Biochemist: The target is a bacterial SAM-dependent methyltransferase: MPTHKKILDAVNTYYTDKVKQFGDSPQGVDWNSEESQVLRFEQLCKLLPQNKEEQFSVLDYGCGYGAMSEYVSKNYPNAKYIGYDISEEMIKKAKEKYPSQSTQKTNQKIEWITEIKENATFDYVIASGIFSVKLKENPQEWHQYILDTLSIFNTITLKGFSFNCLTSFSDKEYMKEHLYYANPMELFSYCKTNFSRYVALLHDYPIYEFCLLIKKNNFYE

The starting nanobody, numbered sequentially along its chain, is: EVQLVESGGGVVQPGGSLRLSCAASGFTFSEYFMYWYRQAAGIERELIASIDLRNRANYVDSVKGRFTISRDNSENTMYLQMNSLRAEDTGLYYCAARAWAGSALDPAFGLYWGQGTLVTVSS

In silico complex, binder last:
């Protein structure tokens, strides 16, 4: 069997190339994958406190090589970022690229984990790009996997969670069988019904995706 | 090797009860989403109940209040308690499992299925 590293690298490269191809950019503007990634992080992070000096914890669920940690560190100086990925190899690479400061032994702002303990909670959970590649999975079973994962997010967060999906409003000629294109209205309704009265759907940025922000019912208390 | 083995199916009269079991092996049971699916003759399999790692259960409307899903991580077993059974509950009942975390890139991340146990509700 191919190694997990080779499989993950191949699909990460493929996903990045397809995001560029699907119109990272407005017509006539040449964008790179770095710019589209920052735009995605910006949308997801609209969940986080408007006062950027606030102290909070945020779990980056499925963090991969840890690009979100750089964005969070730059924009939220008092945040505790926890990067989670099931892949030990990805976490090893994330640690190499974004090491903890050696001089701050008691106040680390970045943590990397491969396991979420049963009783763990976080102020916020953010998930970027974890629902897009289904390969040959049955679409209805993949949809159920998304719903089940969102239920976990709702359980482990104290204040809210956010995620993105490729949109079913993508142009059909660019849709690929191995990718999952979620119905934004179905997921919005599901989140409103099952998790919170305070849900935002962001589908107004120039990427073939949408972002949902779920603030727990006690968010404004 | 991942295995899911259902048991407890049988013939029961309307209004009766059955308890299905799904014995799991070959994976860390506590790290998997667990599901019950049902297939009536001529119909696609339908999800009827799910239970997550923190014992939160979900049900489709047609079984809500009559069926109870549960799991025992110490016994690596999931259960479905079926009460107030109706003729329309007749079908093959499948146990299914998926790791709560992973990627479709990982060949081991797919949905695993049992072989099914038959429930017949007849007057």

Structural biologist: All structures and outcomes here are computed predictions, not measurements, and real binding may differ.

Biochemist: The first trial combines D52H in CDR2 with P107S in CDR3. Binder D52 rests against target I152, and P107 against target I7. How does the variant rank against the parent sequence?

Structural biologist: Far below it in predicted binding. No reliable binding mode emerges, and this trial alone cannot separate the two replacements.

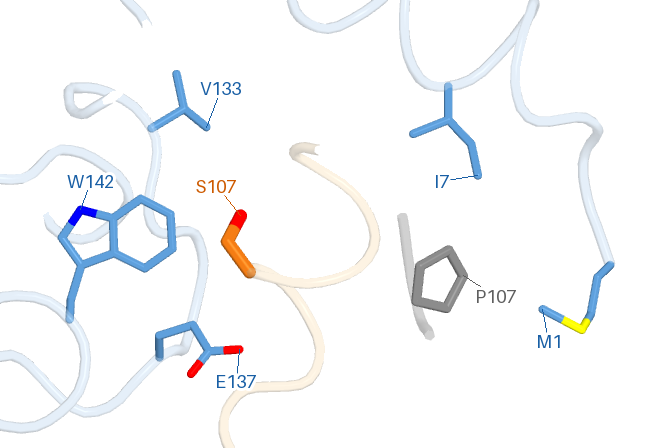
P107S is overlaid on the parent pose near target I7, with the old side chain gray, the new one orange and target residues blue. Dashes in these pictures mark polar contacts in a single prediction; a bond that most other predictions lack is treated as absent in the text.

Biochemist: Binder R98 in CDR3 forms a salt bridge with target E137 and lies against Y145. Does R98N enhance binding?

Structural biologist: No, predicted binding is greatly diminished, and the binder's placement becomes uncertain. Short, neutral asparagine probably cannot replace arginine's reach or charge.

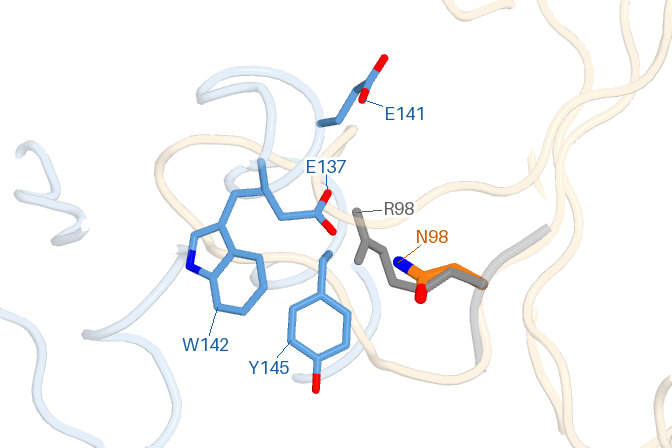
R98N is overlaid on the parent pose near target E137 and Y145.

Biochemist: Binder E31 in CDR1 has no steady target contact. Is E31Q likely to gain or lose affinity?

Structural biologist: It is expected to lose affinity. No dependable complex is predicted, and the contacts don't explain why.

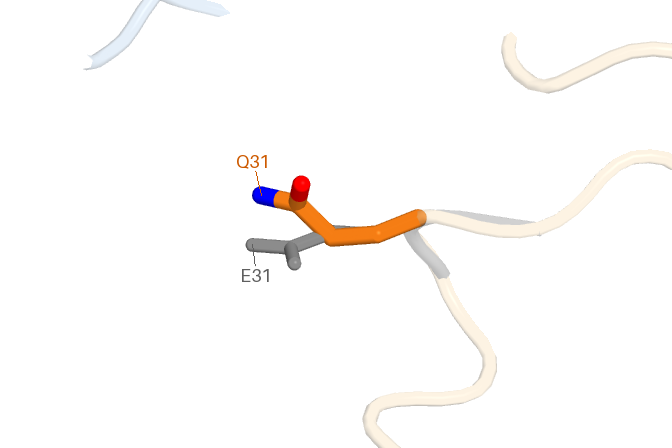
E31Q is overlaid on the parent pose, with no target residue close enough to draw.

Biochemist: Binder A104 in CDR3 nestles against target K134, L135 and W142. Should we consider A104Y a downgrade?

Structural biologist: Yes, a large predicted downgrade, without a convincing pose. Tyrosine's ring is probably too bulky for a space that suits a methyl group.

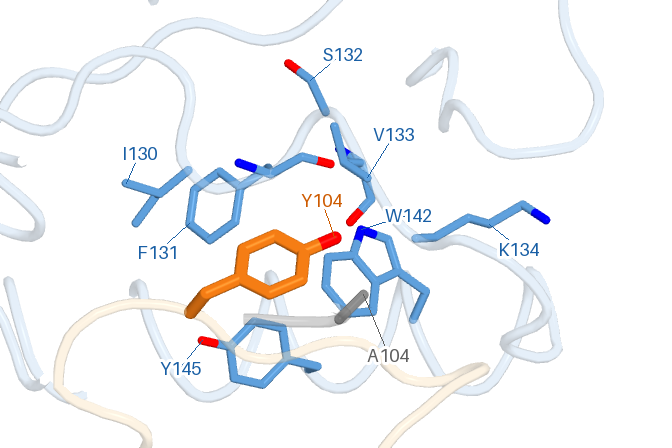
A104Y is overlaid on the parent pose near target V133, K134 and W142.

Biochemist: Binder Y35 in CDR1 touches target D148 and hydrogen-bonds to it. Briefly, Y35N and binding?

Structural biologist: It severely impairs predicted binding, leaving the pose unresolved. Asparagine can also hydrogen-bond, but is probably too short to reach that carboxylate.

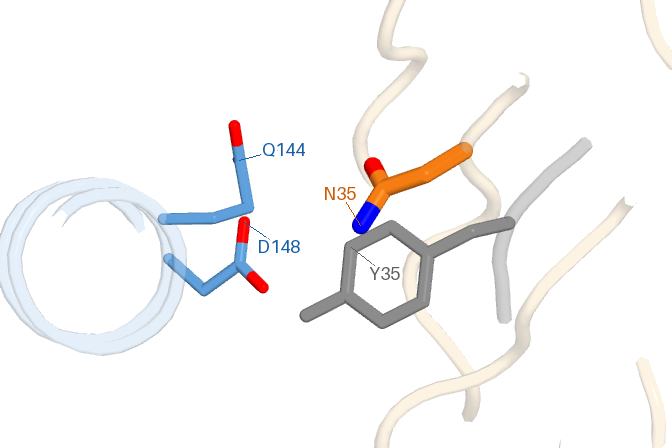
Y35N is shown with target Q144 and D148.

Biochemist: In CDR3, binder W100 contacts target Y61, I116 and I152, with a backbone hydrogen bond to Y61. Binder L105 meets target V11 and L135. Could W100V with L105P weaken the interaction?

Structural biologist: Yes, it is expected to weaken it greatly, and no trustworthy pose remains. Valine offers less hydrophobic surface and proline may distort the loop; either could be responsible.

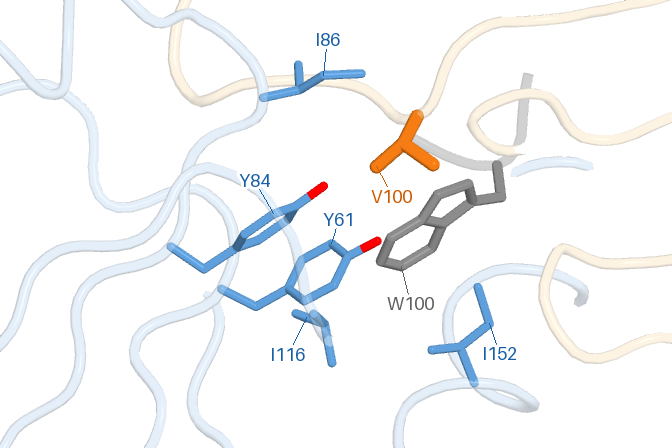
W100V is shown with target Y61, I116 and I152.

Biochemist: Binder D106, also in CDR3, makes no consistent target contact. Where does D106S rank against the parent sequence?

Structural biologist: Far below it, with no clear predicted binding mode. Target contacts offer no explanation, though the aspartate might help shape the loop.

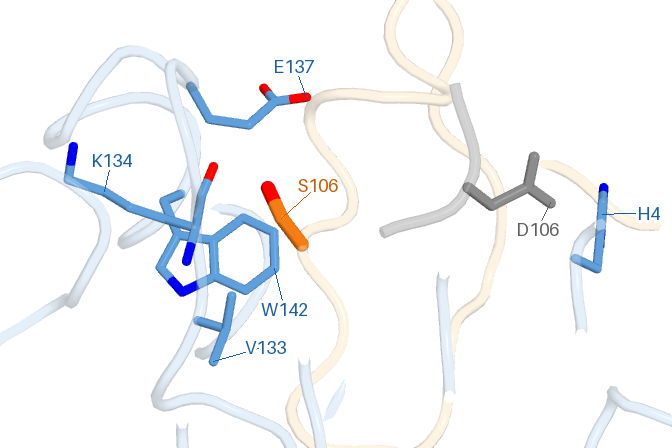
D106S is overlaid on the parent pose near target H4, K134 and E137.

Biochemist: Binder L105 sits against target V11 and L135, while G110 in CDR3 only grazes target E137. Is binding enhanced by L105G with G110R?

Structural biologist: No, modelled binding drops sharply, and the complex is ill-defined. Glycine removes a hydrophobic side chain and may loosen the loop, but the replacements aren't separated here.

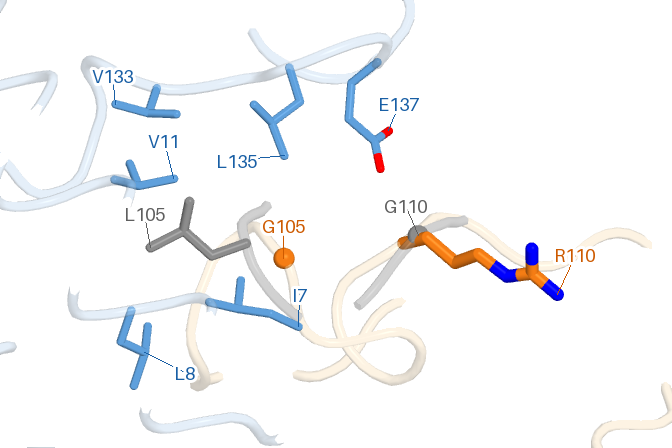
L105G and G110R are overlaid on the parent pose near target V11, L135 and E137.

Biochemist: The parent sequence is still the starting one, with binder D52 against target I152. Would D52H alone gain or lose affinity?

Structural biologist: It is predicted to gain a great deal, and becomes the parent sequence. H52 keeps the I152 contact and adds packing and a hydrogen bond with target S151. Histidine's ring probably suits this partly hydrophobic helix face better than a carboxylate does.

Elsewhere, binder L53 and R54 gain packing against target E118, binder W100 loses its packing against target Y61, and binder E31 approaches the like-charged target E115. The result implicates P107S in the first trial's loss, at least alongside H52.

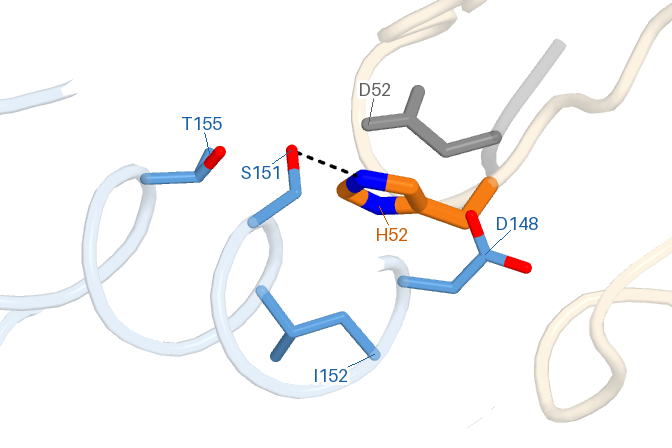
D52H is shown with target D148, S151, I152 and T155.

Biochemist: Binder R56 in CDR2 now leans on target T155, and L111 in CDR3 on target E141. Is R56E with L111F a downgrade?

Structural biologist: Yes, a large one in the predictions. Both positions keep their partners, and E56 even hydrogen-bonds to T155. However, binder H52 loses its bond to target S151 and its contact with I152, while binder L53 leaves target E118. That disturbance of CDR2 may outweigh the new bond, though neither replacement can be singled out.

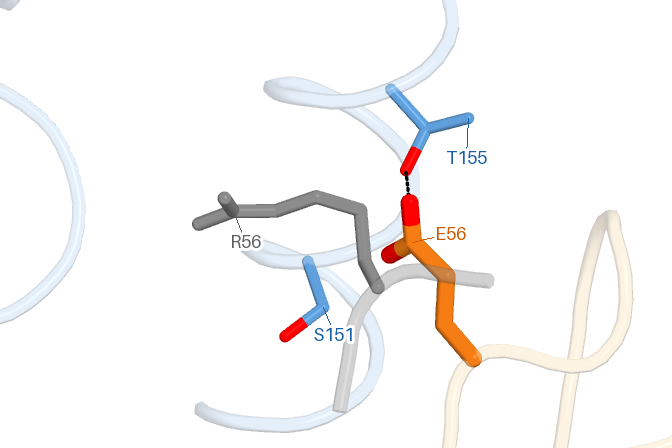
R56E is shown with target S151 and T155.

Biochemist: Binder L53 in CDR2 touches target E118 and T155; F109 in CDR3 lies against target W142 and Y145. In short, L53D with F109Y?

Structural biologist: The pair badly impairs predicted binding and gives no reliable pose. Aspartate may repel E118, or tyrosine's hydroxyl may fit poorly against the aromatic patch.

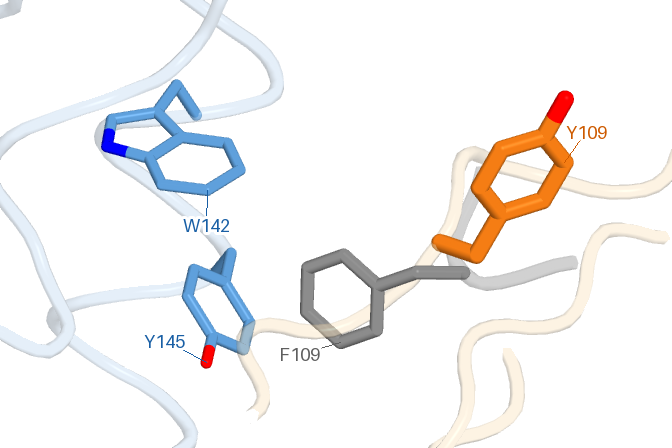
F109Y is overlaid on the parent pose near target W142 and Y145.

Biochemist: Binder F33 in CDR1 covers target Y145, D148, T149 and I152, and binder W100 now contacts just I152. Could F33H with W100Y weaken the interaction?

Structural biologist: Yes, the predicted weakening is large, and the binder cannot be placed with confidence. Both replacements bring more polar rings to a largely hydrophobic surface, a possible cost at either position.

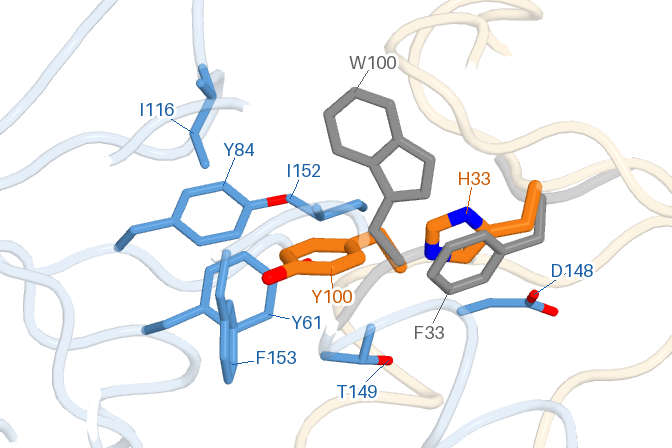
W100Y and F33H are overlaid on the parent pose near target Y61, D148 and I152.

Biochemist: With binder W100 against target I152 and G110 just brushing target E137, how does W100F with G110R rank against the parent sequence?

Structural biologist: Above it in predicted binding, so both replacements are carried forward. F100 keeps the I152 contact and makes a backbone hydrogen bond to target Y61. Binder L53 shifts from target E118 to I152. R110 still hardly meets E137, so no salt bridge is evident.

A compact nonpolar ring may fit better, or added positive charge may suit this acidic surface; neither is isolated. Arginine's acceptance here hints that L105G drove the earlier loss, although the parent sequence differs.

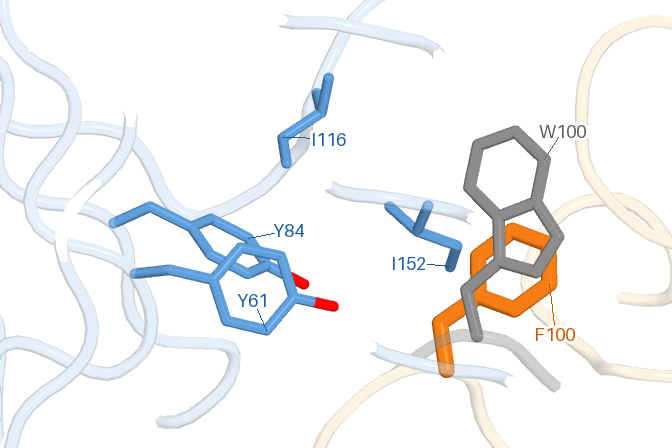
W100F is shown with target Y61, Y84, I116 and I152.

Biochemist: Binder R98 still pairs with target E137 and rests on Y145. Does R98S enhance binding?

Structural biologist: No, computed binding is greatly diminished, with no dependable pose. As with asparagine, losing the long cationic side chain is the likely cause, and binder R110 apparently cannot compensate.

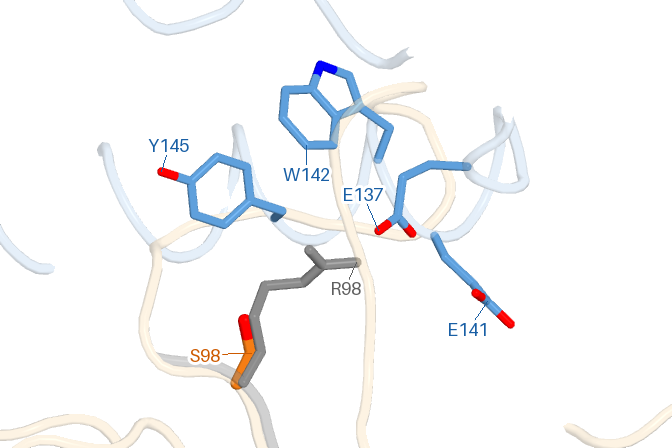
R98S is overlaid on the parent pose near target E137 and Y145.

Biochemist: Which design is best overall?

Structural biologist: The one carrying D52H, W100F and G110R, which has a confidently modelled interface and is predicted to bind far better than the start: EVQLVESGGGVVQPGGSLRLSCAASGFTFSEYFMYWYRQAAGIERELIASIHLRNRANYVDSVKGRFTISRDNSENTMYLQMNSLRAEDTGLYYCAARAFAGSALDPAFRLYWGQGTLVTVSS

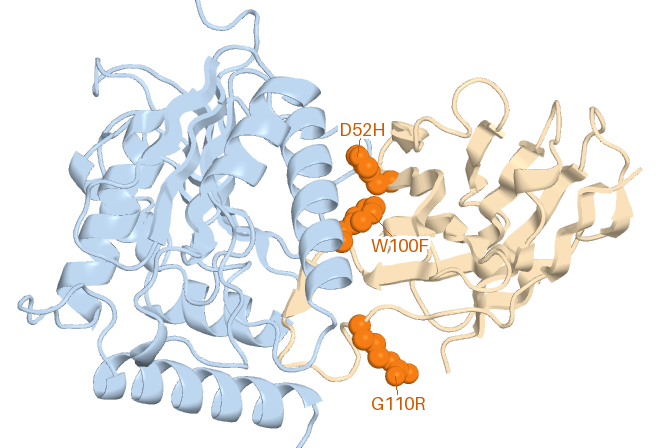
The final complex shows the target in pale blue and the binder in pale orange, with the side chains from D52H, W100F and G110R as orange spheres.

Biochemist: What does this target want from a binder?

Structural biologist: Along the target helix spanning E141 to T155, the predictions favor nonpolar rings at binder positions 33, 100 and 109, although that evidence comes from paired replacements. They also favor polar groups that reach their partners: binder Y35 to target D148, H52 to target S151, and R98 to E137 in the adjoining target loop. Binder R54 bonds to the target backbone at E118 and A120, but is never varied.

Near target L135, they favor a small residue at binder position 104 and probably a hydrophobic one at 105. They argue against shortening binder Y35 or R98 and, less certainly, against acids at 53 or 56. They also favor keeping binder E31, D106 and probably P107, despite their sparse contact with the target.